# A nanobody on the strands of a DUF4926 protein

The surface we were covering was a patch of beta strands and adjoining loops on a DUF4926 domain-containing protein from Bacillaceae. It mixed greasy side chains with polar and acidic ones, and the binder was a 124-residue nanobody. Every structure and outcome I describe came from computer prediction of the interface, with nothing measured.

Here is the target: MNNPLCKLLEQVPEGTRVKELMMNGEDVSGVETFVEYDSVTGLAIFKNDSNSTFVAVAERIDMIEFITE

And here is the starting binder: QVKLEESGGGSVQTGGSLRLTCAASGRTDDIIAMGWFRQAPGKEREFVSGIVWVIGHPGYADSVKGRFTISRDNAKNTVDLQMNSLKPEDTAIYYCAAATGGVSFDDEEDYDYWGQGTQVTVSS

The predicted pose of the binder on its target:
Amino acid sequence: MNNPLCKLLEQVPEGTRVKELMMNGEDVSGVETFVEYDSVTGLAIFKNDSNSTFVAVAERIDMIEFITE
Amino acid sequence: QVKLEESGGGSVQTGGSLRLTCAASGRTDDIIAMGWFRQAPGKEREFVSGIVWVIGHPGYADSVKGRFTISRDNAKNTVDLQMNSLKPEDTAIYYCAAATGGVSFDDEEDYDYWGQGTQVTVSS
Repeated sequence: MNNPLCKLLEQVPEGTRVKELMMNGEDVSGVETFVEYDSVTGLAIFKNDSNSTFVAVAERIDMIEFITE
Repeated sequence: QVKLEESGGGSVQTGGSLRLTCAASGRTDDIIAMGWFRQAPGKEREFVSGIVWVIGHPGYADSVKGRFTISRDNAKNTVDLQMNSLKPEDTAIYYCAAATGGVSFDDEEDYDYWGQGTQVTVSS
């Protein structure tokens, strides 16, 4: 079953800046922007600080905070 | 449990094109992303390109952007790397890799399975 965070990711626009991402109890450093979430695969895609791609299993995300304004 | 086999390597003159293919077999349902890395003689292995397997989201190293294109065919369980405008600096052994968990495309330690490599040689 999808958790509530996965449902919220469906509504986050591409390019939204990430303030903090926690997985497995730890901060995932270097993640810069949200690219997309695919509800069929359960994968969330981000850009990191080297402009490379970070792919996460969204059900394994503990917390994510986006930059507003 | 996942086996990767590269093909399509060879020799080409500067400015030429080659298309590499990586065929995945075994437990391919577990694959989250595929990547291409290369190692030139006397250098460390470096990231070339990656793709999110089912979604098709691609990524590229800066040195190959605009020249290389990664694509996948989920029905055939293959990933291709189309290499255009080849330079002598592209000469290397090219390795296919597969990740079955969360992965940063350019972090070779995130990839769980590796092919044996295919040689690409670009002559002047």

Numbering runs sequentially along each chain, with no antibody scheme. At the start, the binder's CDR1 rested I32 on target L43, while CDR2 set V54, I55 and H57 against target T41, D38, L43 and I45. In CDR3, V103 and F105 made backbone hydrogen bonds with target V55 and T53, much as neighbouring strands do.

## 1. I55W/G102L

With I55W/G102L in place, the binder was predicted to underperform the starting design. Binder I55 had packed on target D38 and L43, and binder G102 had grazed target V55. Both swaps added considerable bulk, which may have crowded the interface, but no reliable pose emerged to show it.

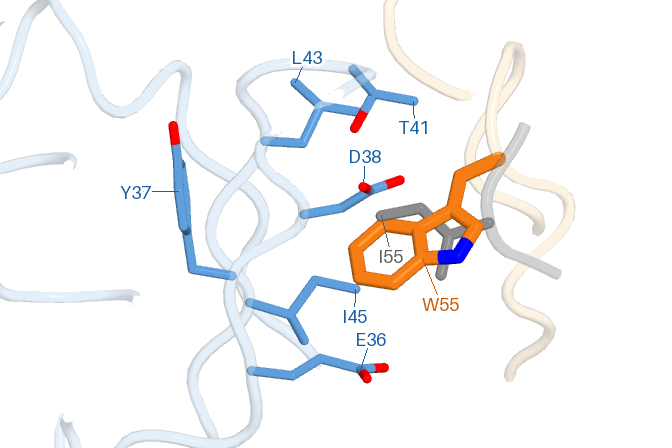
I55W beside target D38, T41 and L43, with the old side chain in gray, the new one in orange and target residues in blue. Dashes in these pictures mark polar contacts in a single prediction; the discussion ignores those that don't recur across predictions.

## 2. I55V/S104R/D106E

Next came I55V/S104R/D106E, which fell short of the starting design in modelled binding. The swaps shortened binder I55 and lengthened S104 and D106, which had hydrogen-bonded to target N48 and S50 respectively. Such bonds depend on reach, so even keeping the charge at 106 may not have sufficed. The new contacts remained unresolved.

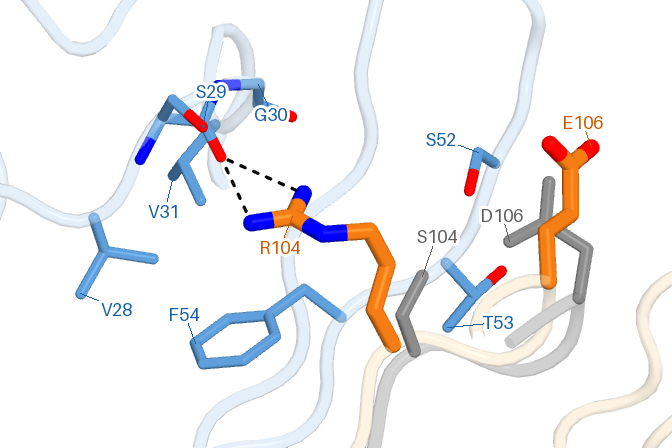
S104R/D106E with target S52, T53 and F54 and the stretch from V28 to V31.

## 3. G102N/F105N

If I had to sum up the prediction for G102N/F105N in a word, it would be worse. Binder F105 had packed on target T53 and V55. Asparagine could in principle keep the backbone bond, but offered little to replace that ring, and 102 became larger and polar too. The model could not place this variant with confidence.

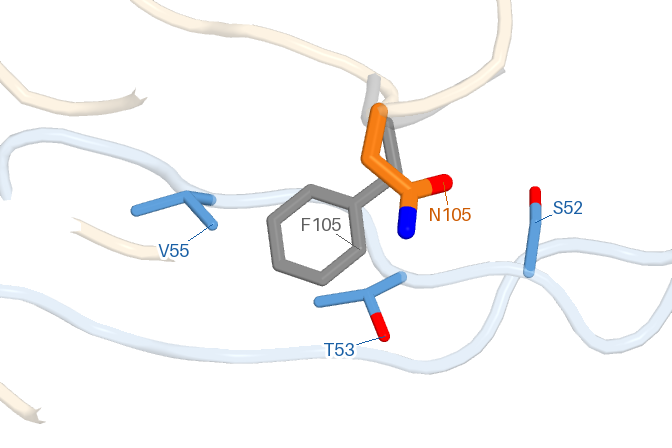
F105N near target S52, T53 and V55.

## 4. V54L/V103T/F105L

Evaluated next, V54L/V103T/F105L was computed to bind more weakly than the starting design. Binder V54 had leaned on target T41, and binder V103 on target V55. Threonine kept valine's shape but added polarity, while leucine at 105 lacked the flat aromatic face. With three swaps and an uncertain pose, I could not single one out.

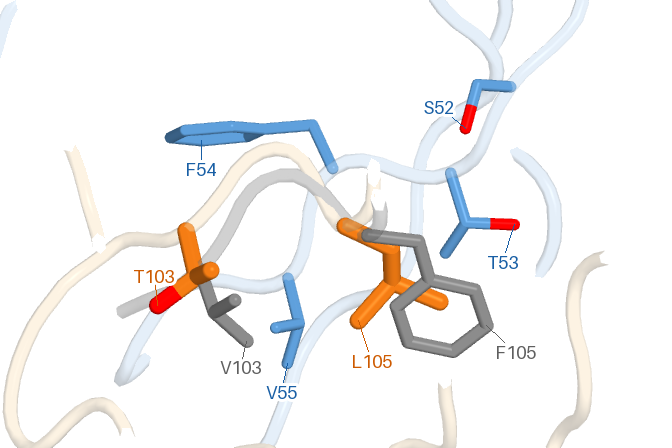
F105L/V103T along target S52, T53, F54 and V55.

## 5. F105H/D106E

For F105H/D106E, the prediction was a probable impairment. Histidine kept a ring where binder F105 had covered target T53 and V55, though a smaller, more polar one. Glutamate lengthened the acid that had bonded to target S50. Both may have loosened the fit, but there was no dependable structure to check.

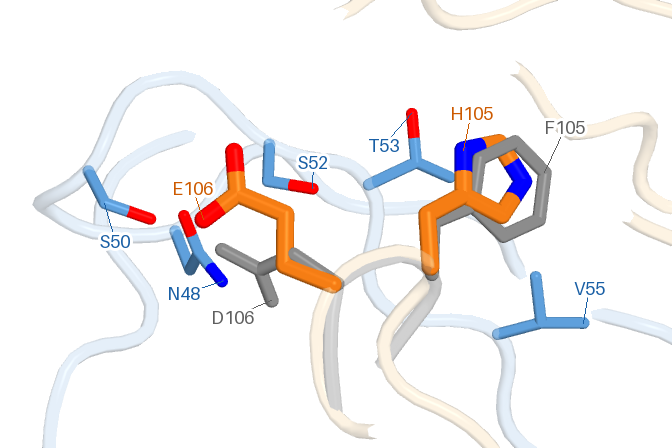
F105H/D106E laid onto the earlier design's pose, with target N48, S50, S52, T53 and V55.

## 6. V54L/D106S

With V54L/D106S, the binder was expected to bind less tightly. Binder D106 had hydrogen-bonded to target S50 and packed on S52, and serine offered less reach and no charge. Leucine meanwhile enlarged the side chain facing target T41. The pose was again unsettled, and we stayed with the starting design.

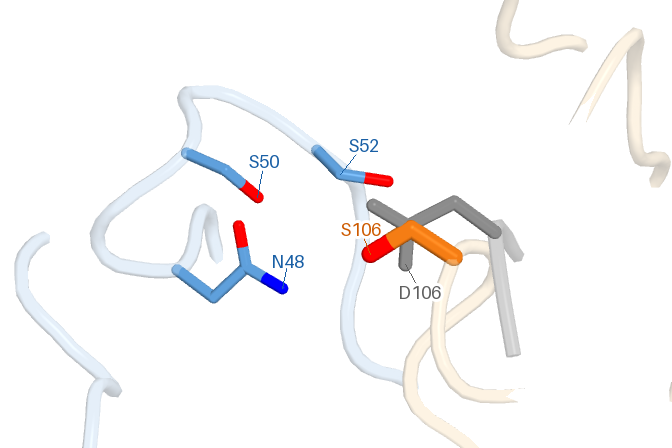
D106S near target N48, S50 and S52.

## 7. V103S/S104W/F105G

With V103S/S104W/F105G in place, the binder appeared in the model to trail the starting design. This stretch had paired with target T53 and V55 and bonded to N48. The swaps stripped two hydrophobic side chains and put a bulky ring between them. Glycine's flexibility may also have undermined the pairing, though no convincing pose was found.

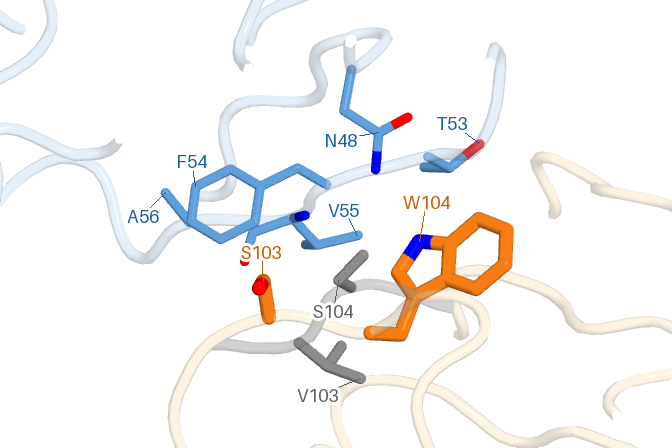
V103S/S104W laid onto the earlier design's pose, with target N48 and T53 through A56.

## 8. D29S/H57Y/G102A

Then came D29S/H57Y/G102A, which was predicted to far outperform the starting design. Binder H57 had packed only on target I45, whereas tyrosine spread across V35, I45 and T53. Its larger ring plausibly suited those branched side chains.

Binder G102 had only brushed target V55, but alanine packed on target M23, F54 and A56. A methyl group seemed to fit this hydrophobic spot, where the larger leucine and asparagine may not have.

Binder position 29 had no steady contact either way, and V103 lost its packing on target V55 while keeping the backbone bond. I could not divide the credit, and all three swaps went forward as the best design so far.

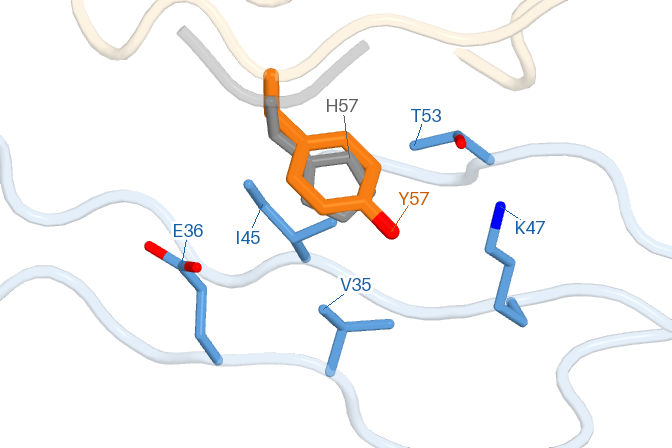
H57Y among target V35, I45, K47 and T53.

## 9. V52I/Y57D/D106Y

In a word or two, the forecast for V52I/Y57D/D106Y was much worse than the best design so far. Aspartate put a short, charged group where the binder's tyrosine had covered target V35, I45 and T53, a poor match in principle. Binder V52, which packed on target V55, also grew, and the acid bonded to target S50 was removed. No trustworthy pose resulted.

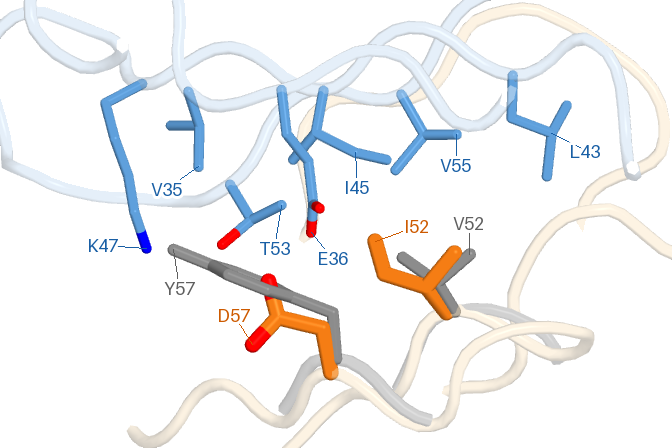
Y57D/V52I with target V35, L43, I45, T53 and V55.

## 10. I32S/Y57R

On evaluation, I32S/Y57R was computed to bind far more weakly than the best design so far. Binder I32 had been packing on target L43 and V55, and serine gave up most of that greasy surface. Arginine replaced the ring over target I45 with a flexible, charged chain. Lost hydrophobic packing was a reasonable guess, since the docking stayed uncertain.

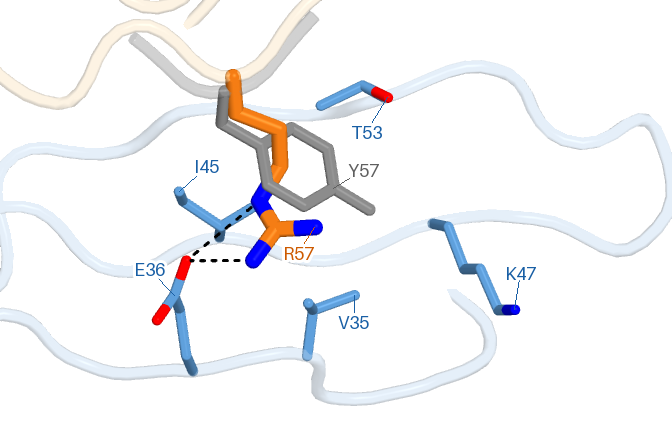
Y57R near target V35, E36, I45, K47 and T53.

## 11. I55V/F105W/D106R

For I55V/F105W/D106R, the model pointed to a probable large impairment. Valine trimmed the binder's contact surface for target D38 and L43, tryptophan enlarged the ring on target T53, and arginine reversed the charge beside target S50. Keeping an aromatic at 105 did not rescue this combination, whose contacts could not be established.

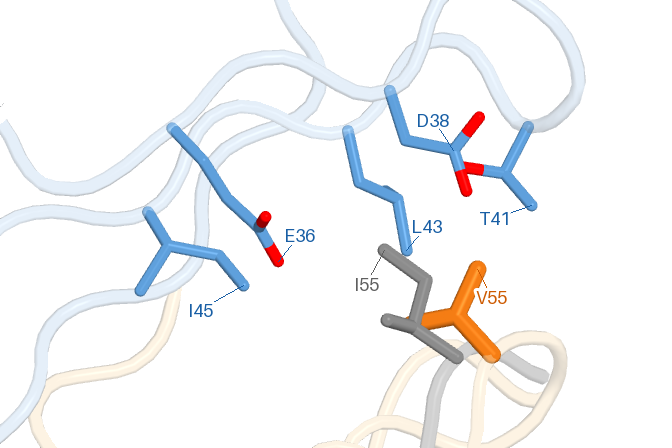
I55V beside target D38, T41 and L43.

## 12. G101I/D106Y

With G101I/D106Y, the binder was expected to bind much less tightly. Binder G101 had only skimmed target V55, and isoleucine may have restricted the loop's shape. Tyrosine may have been too bulky to reproduce the aspartate's bond to target S50. Both remained guesses, for want of a credible pose.

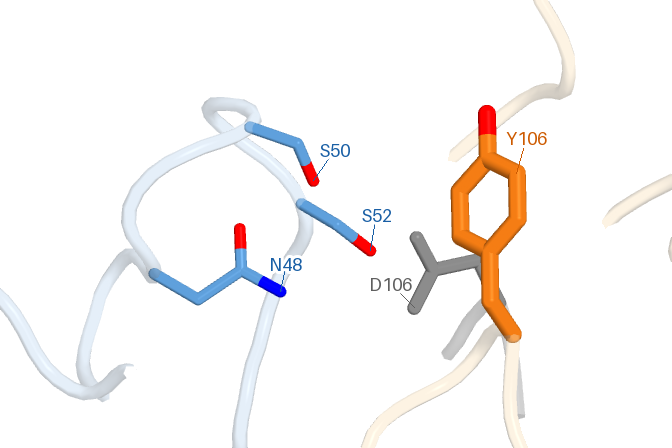
D106Y near target N48, S50 and S52.

## 13. M34V/V54K

With M34V/V54K in place, the binder was predicted to outbind the best design so far. The contacts did not explain why. Binder position 34 made no steady target contact before or after, lysine at 54 touched target T41 more lightly than valine had, and binder I32 lost its packing on target L43.

A positive charge might have suited this acidic target, or valine might have subtly reshaped CDR1, but neither idea was isolated. Both swaps were carried forward.

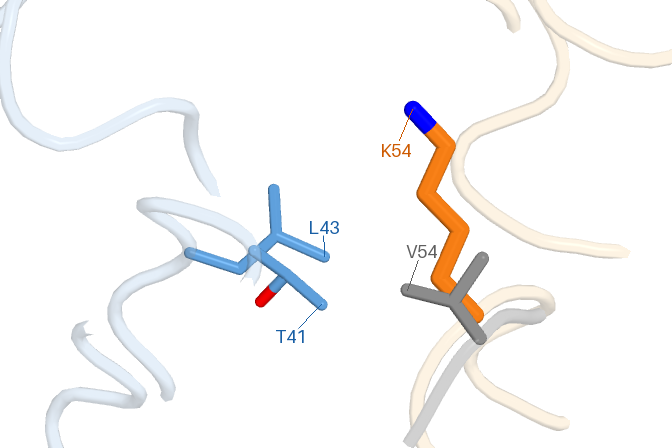
V54K beside target T41 and L43.

## 14. Y57S/V103I/D106H

The variant carrying Y57S/V103I/D106H fell far below the new best design in modelled binding. Serine was too small to span target V35, I45 and T53 as tyrosine had, and histidine replaced the acid bonded to target S50. Isoleucine at 103 could in principle still pair its backbone with target V55, but the pose was too uncertain to tell.

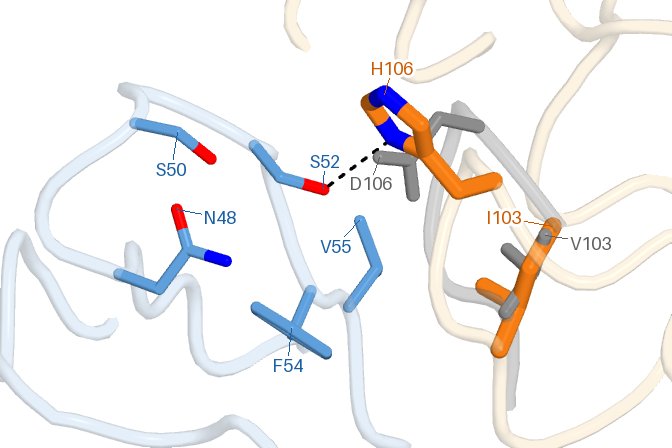
D106H/V103I with target N48, S50, S52, F54 and V55.

## 15. A33S/I55R/S104A

Summed up briefly, the prediction for A33S/I55R/S104A was far worse. Binder I55 had packed on target D38, T41 and L43. Arginine formed salt bridges with target E36 and D38 and still packed on D38, but gave up T41 and L43. Exposed salt bridges often repay little, because water competes for the charges.

Binder position 33 still grazed target V55, while 104 lost what was by then a faint touch on target N48. Elsewhere, binder V103 regained packing on target V55, but binder V52 lost it, and A102 lost target A56. I inferred that the lost packing outweighed the new charge pairs.

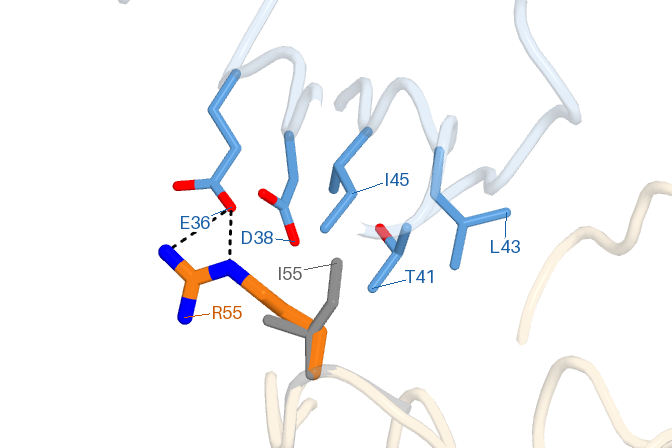
I55R among target E36, D38, T41 and L43.

## 16. K54R/I55S/G101Q

Once evaluated, K54R/I55S/G101Q was computed to bind much more weakly than the best design so far. Arginine at binder position 54 packed on target T41, which lysine had only grazed, and position 101 made no steady contact before or after. Serine at 55, however, kept just a light touch on target D38 and lost T41 and L43. That was the clearest visible loss, though it was not tested alone.

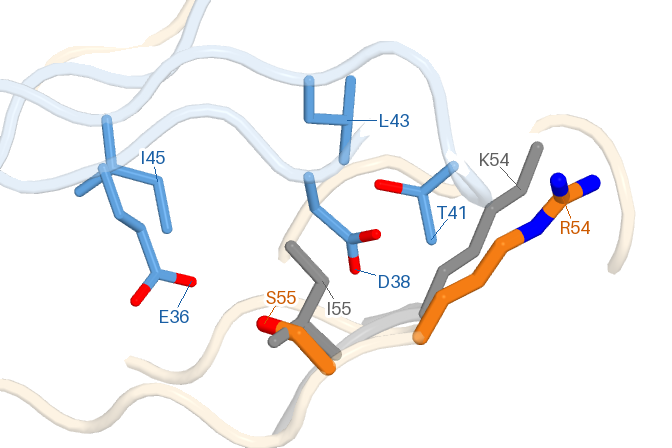
I55S/K54R with target D38, T41 and L43.

## 17. A33Y/S104V

For A33Y/S104V, the prediction was a probable severe impairment. Binder A33 had lightly touched target V55, and binder S104 had done the same with target N48, T53 and F54. Light contact need not mean spare room, so the large ring or the branched valine may have crowded the fit. The model gave no firm placement to confirm this.

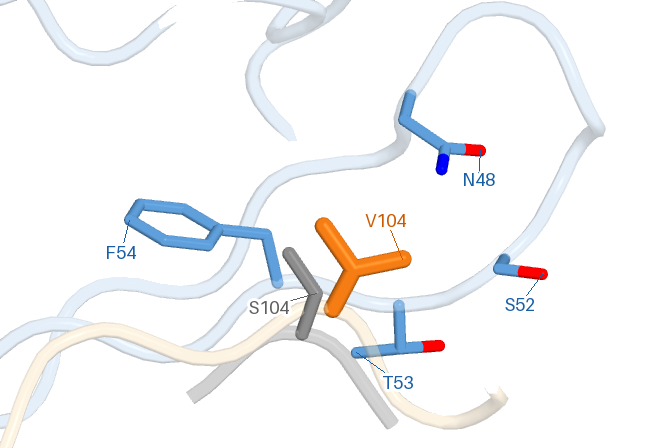
S104V near target N48, S52, T53 and F54.

## What this target wants

The best design overall was variant 13, carrying D29S/M34V/V54K/H57Y/G102A. It was predicted to bind far better than the start, with moderate confidence in its interface.

Its sequence was: QVKLEESGGGSVQTGGSLRLTCAASGRTSDIIAVGWFRQAPGKEREFVSGIVWKIGYPGYADSVKGRFTISRDNAKNTVDLQMNSLKPEDTAIYYCAAATGAVSFDDEEDYDYWGQGTQVTVSS

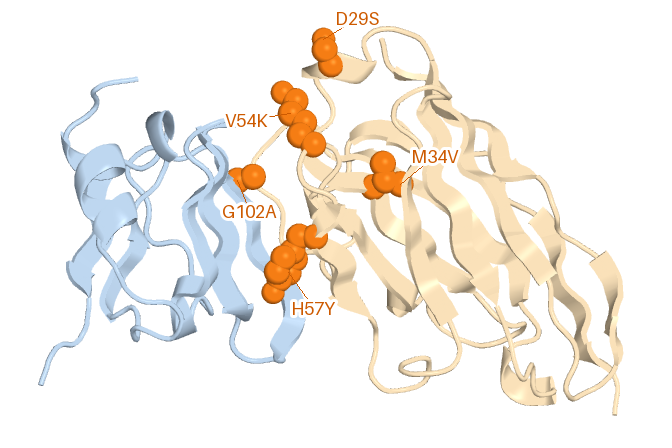
The whole final complex, with the target in pale blue, the binder in pale orange and side chains that differ from the start as orange spheres.

Since swaps always came in groups, my advice is inference. The predictions favored close hydrophobic packing across the strands: a binder tyrosine at 57 over target V35, I45 and T53, isoleucine at 55 on target D38, T41 and L43, and a small alanine at 102 against target M23, F54 and A56. Binder I32 and V52 added aliphatic contacts with target V55.

In CDR3, they favored keeping V103 and F105 paired by backbone to target V55 and T53, with the phenyl ring on T53 and a short acid at 106 bonded to target S50. Every variant that altered binder position 55, 103, 104, 105 or 106 fared worse. The changes to avoid, by these predictions, were adding bulk at 33, 101 or 104, going beyond alanine at 102, and trading the packing at 55 or 57 for charged or small polar side chains, even when a salt bridge was on offer.